# Editing a minibinder against a Streptomyces acyltransferase

The target was 1-acyl-sn-glycerol-3-phosphate acyltransferase from Streptomyces.

Target sequence: MLVWGDRVKPPVRTRLTGHTYGVYYTLCIGLFRLTVRVPHTVMPPDPVLYYMPHGDLIPGVFAARGFRHFAWVNDNTVGGYAAALPALAAGVDVFRIGRGGHRSPYEQVRDFLRERTGPVGIFTDGGRRDGRVRTSLAALAKDTGRAVAPLRVRADRAWEFQGQSVPRPFSTIRVARGEPIAAAALSAAGTERSREMLQHALDALSDAAPGGREAS

Starting binder: MSKKEILKLYVDFFKVAIKILEVFEEISKEHDDDAYEMWKDMSAFYKKIYKDLKEELDKEEKKDD

Predicted starting complex, target first:
Amino acid sequence: MLVWGDRVKPPVRTRLTGHTYGVYYTLCIGLFRLTVRVPHTVMPPDPVLYYMPHGDLIPGVFAARGFRHFAWVNDNTVGGYAAALPALAAGVDVFRIGRGGHRSPYEQVRDFLRERTGPVGIFTDGGRRDGRVRTSLAALAKDTGRAVAPLRVRADRAWEFQGQSVPRPFSTIRVARGEPIAAAALSAAGTERSREMLQHALDALSDAAPGGREAS
Amino acid sequence: MSKKEILKLYVDFFKVAIKILEVFEEISKEHDDDAYEMWKDMSAFYKKIYKDLKEELDKEEKKDD
Repeated sequence: MLVWGDRVKPPVRTRLTGHTYGVYYTLCIGLFRLTVRVPHTVMPPDPVLYYMPHGDLIPGVFAARGFRHFAWVNDNTVGGYAAALPALAAGVDVFRIGRGGHRSPYEQVRDFLRERTGPVGIFTDGGRRDGRVRTSLAALAKDTGRAVAPLRVRADRAWEFQGQSVPRPFSTIRVARGEPIAAAALSAAGTERSREMLQHALDALSDAAPGGREAS
Repeated sequence: MSKKEILKLYVDFFKVAIKILEVFEEISKEHDDDAYEMWKDMSAFYKKIYKDLKEELDKEEKKDD
């Protein structure tokens, strides 16, 4: 299911370009399901706010059966439209930020997190590809009372495309998640310390369970 | 399906997909905009996938010799 924050439809060309990319992604992923191995993984239904690097999006779609109750934060850009179709086809709910609406992107996500009872995923870098955890992630956890946990979804063999990891045929997907950090623990820390706690948890998870980058 | 048969299927799929992407690339070229660069980048990536899969298929076919 797709849920809008502020309903802001971008130009038709943006929607058509994004949808066309999404069809190509969906077909390619569907075809590669013949050979990409996905171990059985079930995400707990607890309302944890998961954060994941942007580059894990495509492996995440392969693993999405374990993410049935999961909602993914997205937006109304060409890239957002391109990613929505393969996620929805895999059975993941999509929350679409309406950029240019009355509420800021932060406010739209915060309000959704307050209403949603299941787990929610967000990118660590707010759509930027620098790998840095943003202070807004800790702020969302504090404002909503959600525990926060890092998530990594990686193939042991992959191509790289525009900062995305693309699983190769005959690769294996691995899902790793860290221990949830309580919102109270983040509230007890200052702004930069909270960001550092979340960054450290993600880095530790990345180091503990290296995936397809070492195999490619 | 055997590994060779699956690789052939993938190679055939990407061969067709690349031709379609080149049409979208050519259509967008006259506007010198972000759409042209996006189609160009995706076309180039699919060509890399095709090359890698074709090489893998060729290795599998040589095992039969």

All structures and binding effects were computed rather than measured, and may be mistaken.

1. The starting binder served as the current lead, and the first edit was L to V at position 53, where the leucine touched target W159 and P169. Per the model, this probably left affinity about the same. V53 only grazed target P169, suggesting that the leucine's full reach was dispensable.

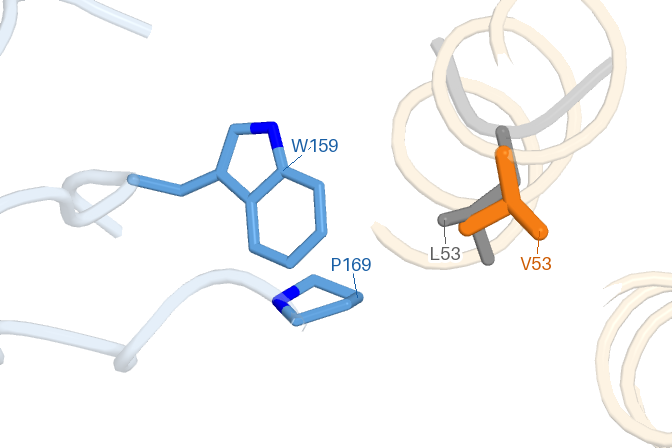
L to V at position 53 beside target W159 and P169, with the old side chain gray, the new one orange and target residues blue. Only one of the repeated predictions is pictured each time, with dashes for its possible hydrogen bonds; a bond that most other predictions lack is treated as absent in the text.

2. The edit was Y to R at position 10. The tyrosine lay against target L31, F32, T35 and P169, hydrogen bonding to T35 and the L31 backbone. This binder was predicted to engage the target far less tightly than the current lead. It could not be placed reliably, but a flexible, charged side chain probably suited this largely nonpolar patch poorly.

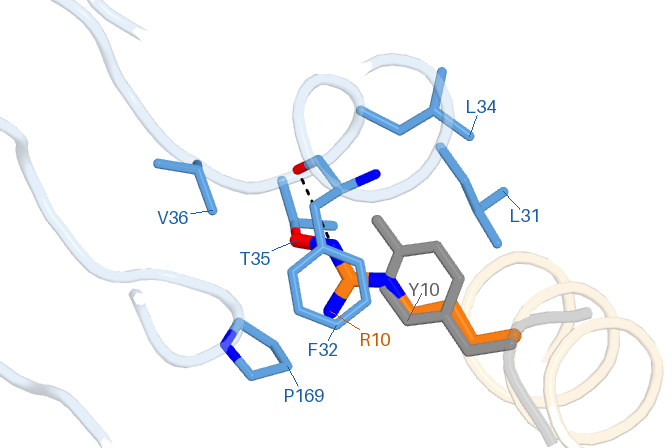
Y to R at position 10, with target L31, F32, T35 and P169.

3. This variant combined L to K at position 7, F to E at position 24 and M to V at position 38. On the target, the leucine touched F170, the phenylalanine T20 and Y24, and the methionine Y21 and V78. The edits left a much weaker predicted binder. K7 still reached target F170, V38 kept only target Y21, and E24 had no stable partner. Lost nonpolar contact was a plausible cause, though no single edit could be blamed.

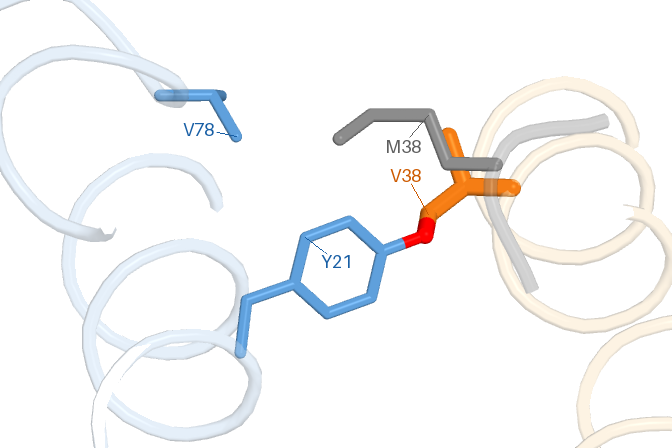
M to V at position 38, with target Y21 and V78.

4. The edit was K to W at position 3, where the lysine rested on target F170. The change sharply decreased computed affinity. No reliable bound arrangement emerged, so contacts could not explain the drop.

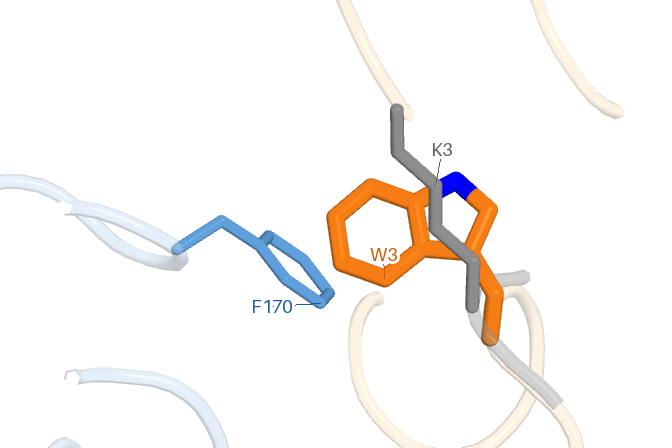
K to W at position 3, with target F170.

5. The edit was F to W at position 24, whose ring touched target T20 and Y24. The variant was expected to bind on par with the current lead. W24 kept only target T20, so the site apparently accepted a larger ring without benefiting from it.

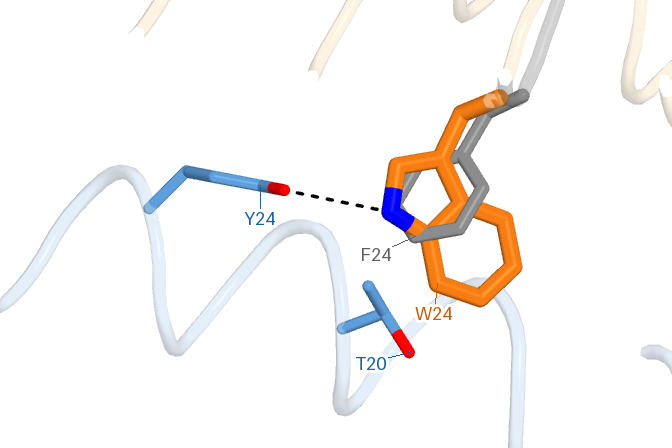
F to W at position 24, with target T20 and Y24.

6. This variant carried K to F at position 3, M to Y at position 42 and F to S at position 45. On the target, the lysine touched F170, the methionine Y21, Y25 and F161, and the phenylalanine W159, F161 and V166. The modelled effect was a large loss of affinity. Placement was uncertain, leaving crowding at binder positions 3 or 42 and removal of the F45 ring as possible causes.

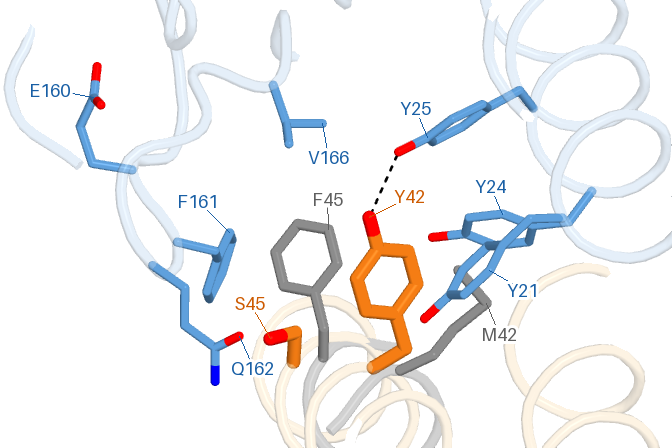
M to Y at position 42 and F to S at position 45, with target Y21, Y25, F161 and V166.

7. The edits were I to Y at position 6, D to K at position 33 and W to A at position 39. On the target, the isoleucine touched T35, the aspartate grazed R13, and the tryptophan covered T17, T20 and Y21. Per the model, affinity probably changed little. Y6 reached target L34 and T35, K33 had no lasting contact, and A39 only brushed target Y21. Either W39 mattered less than its contacts suggested, or the other edits offset its loss.

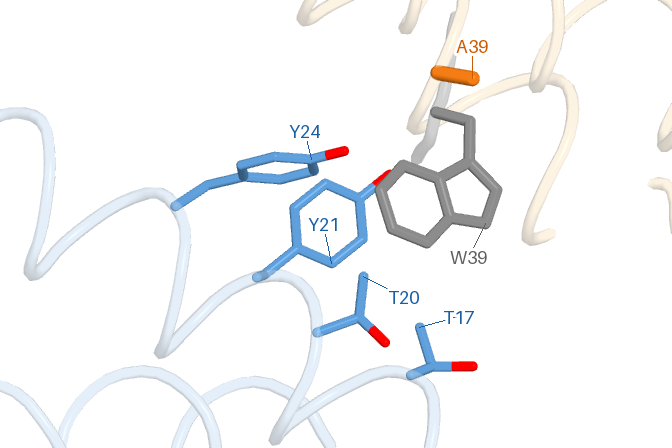
W to A at position 39, with target T17, T20, Y21 and Y24.

8. This variant had I to V at position 6, Y to N at position 46 and I to E at position 49. Binder I6 touched target T35, Y46 skimmed target Y24 and C28, and I49 met target W159. It was predicted to engage about as tightly as the current lead. V6 and E49 kept those partners and N46 hydrogen bonded to target Y24, while binder D52 lost its salt bridge to target R168. Gains and losses may have cancelled.

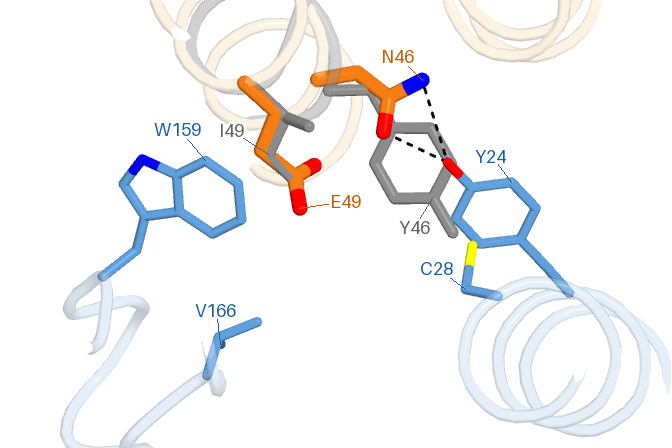
I to E at position 49 and Y to N at position 46, with target Y24, C28, W159 and V166.

9. The edits were Y to V at position 10, F to W at position 14 and L to Y at position 53. On the target, the tyrosine held L31, F32, T35 and P169, the phenylalanine C28 and F32, and the leucine W159 and P169. Together they left a far weaker predicted binder, with no dependable placement. Valine could not supply the tyrosine's hydrogen bonds, though the bulkier residues at 14 and 53 might also have interfered.

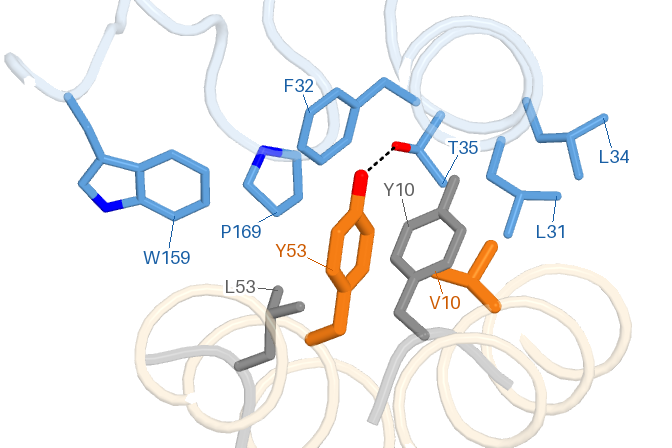
Y to V at position 10 and L to Y at position 53, with target L31, F32, T35, W159 and P169.

10. The edit was I to S at position 20, where the isoleucine leaned on target Y24. The change increased predicted affinity, and this variant became the current lead. S20 hydrogen bonded to target Y24, while binder W39 gained contact with that tyrosine and binder Y46 bonded to its backbone. The small hydroxyl side chain probably offered a polar partner while letting both binder helices settle around the ring.

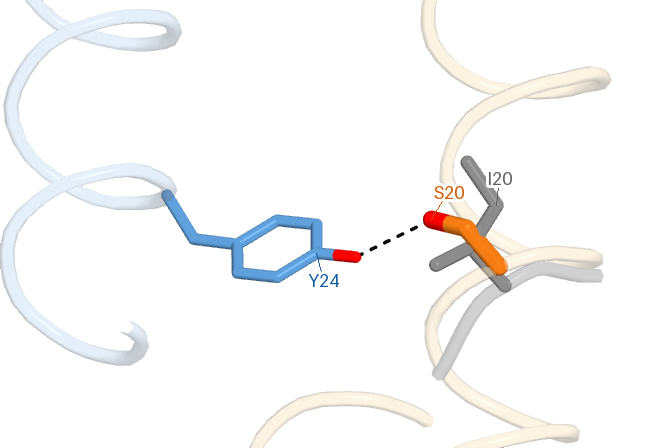
I to S at position 20, with target Y24.

11. With S20 carried forward, the edit was L to F at position 21, which also touched target Y24. Binding was expected to match that of the current lead. F21 kept that contact while binder W39 lost it, and other contacts shifted, suggesting rearranged packing with no net benefit.

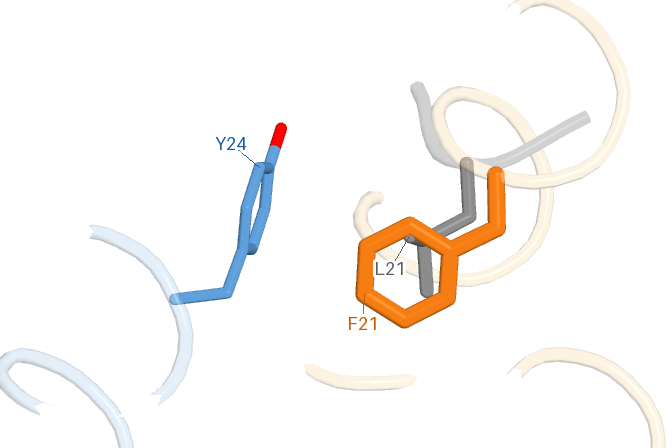
L to F at position 21, with target Y24.

12. This variant combined F to Y at position 14, L to Q at position 21 and L to F at position 53. Binder F14 touched target F32, L21 target Y24, and L53 target F32 and P169. The computed effect was a steep fall in affinity. Without a trustworthy bound structure, added polarity at 14 and 21 or bulk at 53 remained only guesses at the cause.

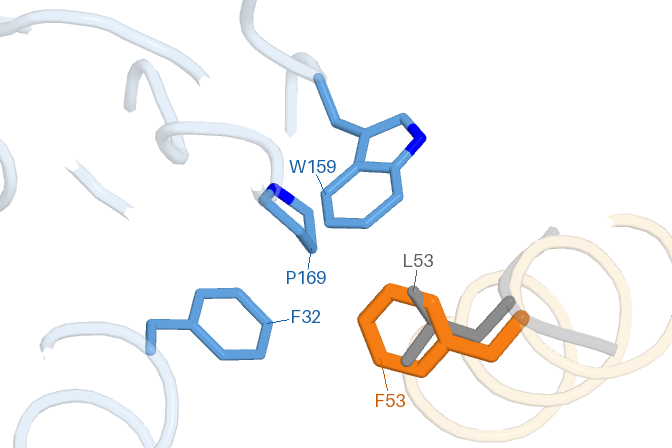
L to F at position 53, with target F32, W159 and P169.

13. The edit was K to V at position 3, where the lysine met target F170. Per the model, affinity probably stayed level. V3 still touched target F170. The charge thus seemed unnecessary, and the earlier loss with tryptophan more likely reflected bulk.

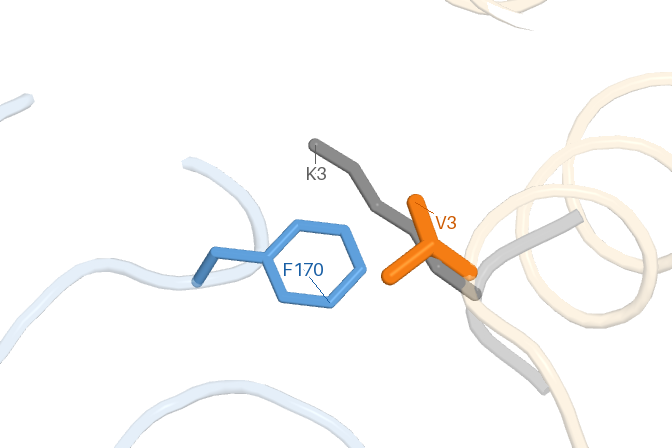
K to V at position 3, with target F170.

14. The edits were D to L at position 41, Y to V at position 46 and K to I at position 48. On the target, the aspartate touched F161, the tyrosine lay against Y24 and bonded to its backbone, and the lysine met W159. This binder was predicted to engage less tightly than the current lead. L41 shifted to target Q162 and I48 to target F161, while V46 made no stable contact. Losing the hydrogen bond at 46, where asparagine had been tolerated, may have contributed.

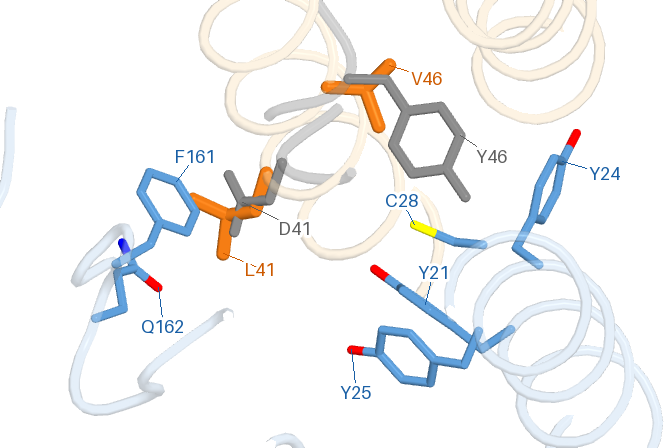
D to L at position 41 and Y to V at position 46, with target Y24, C28, F161 and Q162.

15. This variant carried L to G at position 7, F to W at position 24 and D to N at position 41. On the target, the leucine touched F170, the phenylalanine T20 and Y24, and the aspartate F161. The edits left an about equally good predicted binder. G7 lost its contact, while W24 added a hydrogen bond to target Y24 and N41 additionally reached target Q162, perhaps compensating.

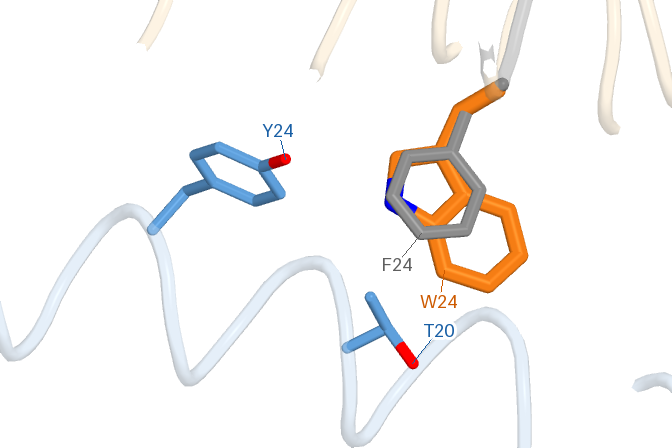
F to W at position 24, with target T20 and Y24.

16. The edits were A to S at position 17, D to Q at position 34 and M to L at position 42. The alanine grazed target Y24, the aspartate had no stable partner, and the methionine touched target Y21, Y25 and F161. The changes increased computed affinity, and all three entered the current lead. L42 sat against target Y21, Y24 and F161, S17 and Q34 only brushed target Y24 and V78 respectively, and binder D41 gained a hydrogen bond to target Q162. Branched leucine may have fitted these rings better, but its effect was not isolated.

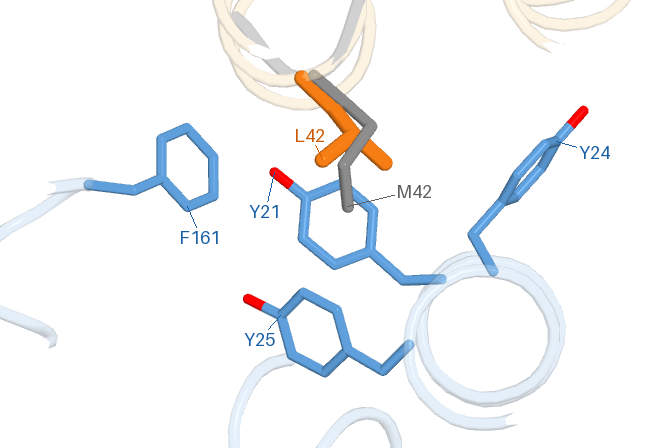
M to L at position 42, with target Y21, Y24, Y25 and F161.

17. This variant had L to F at position 42, F to Y at position 45 and L to A at position 53. Binder L42 touched target Y21, Y24 and F161, F45 target W159, F161 and V166, and L53 target P169. Much weaker binding than the current lead's was expected. F42 traded target F161 for Y25, Y45 met target F161 and Q164 but lost W159 and V166, and A53 only skimmed target W159. The combination probably disturbed packing along the binder's second helix.

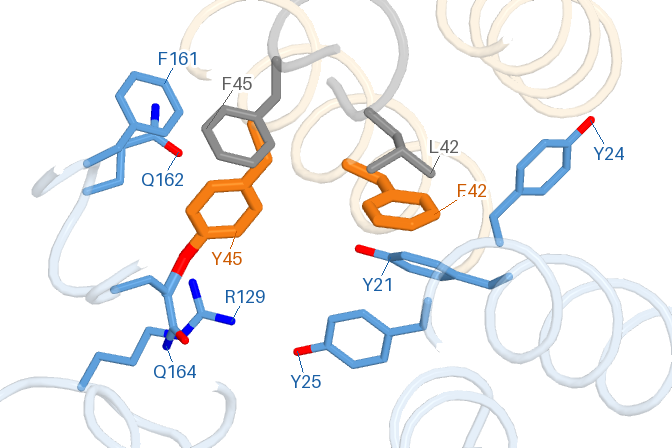
F to Y at position 45 and L to F at position 42, with target Y21, Y24, Y25, F161 and Q164.

The best design was variant 16, carrying S17, S20, Q34 and L42. It had a confidently modelled interface and was predicted to bind far better than the starting binder.

Final binder: MSKKEILKLYVDFFKVSIKSLEVFEEISKEHDDQAYEMWKDLSAFYKKIYKDLKEELDKEEKKDD

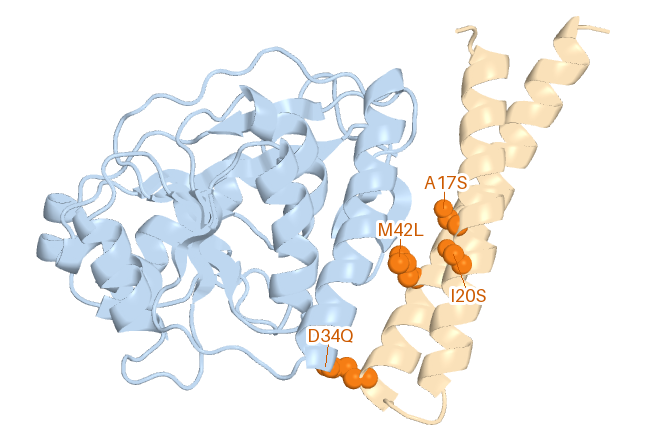
The final complex, with the target pale blue, the binder pale orange and side chains that differ from the start as orange spheres.

Overall, the predictions favored a mostly nonpolar, two-helix face with well-placed hydrogen bonds. On the first helix, that meant Y10, with its ring and hydroxyl at target L31 and T35, and aromatic F13 and F14 over target L27, C28, L31 and F32. Around target Y24, they favored small, polar S20, nonpolar L21, an aromatic residue at binder position 24 and possibly a hydrogen-bonding residue at 46. On the second helix, the favored design set M38 and W39 against target Y21, medium-sized aliphatic L42 among target Y21, Y24 and F161, and F45 against target W159, F161 and V166. Binder D32 and D52 added salt bridges to target R13 and R168.

The clearest edits to avoid were arginine at binder position 10 and tryptophan at 3. On the weaker evidence of combined edits, the predictions also disfavored aromatic residues at 42 or 53, a negative charge at 24, and replacing F14 or F45.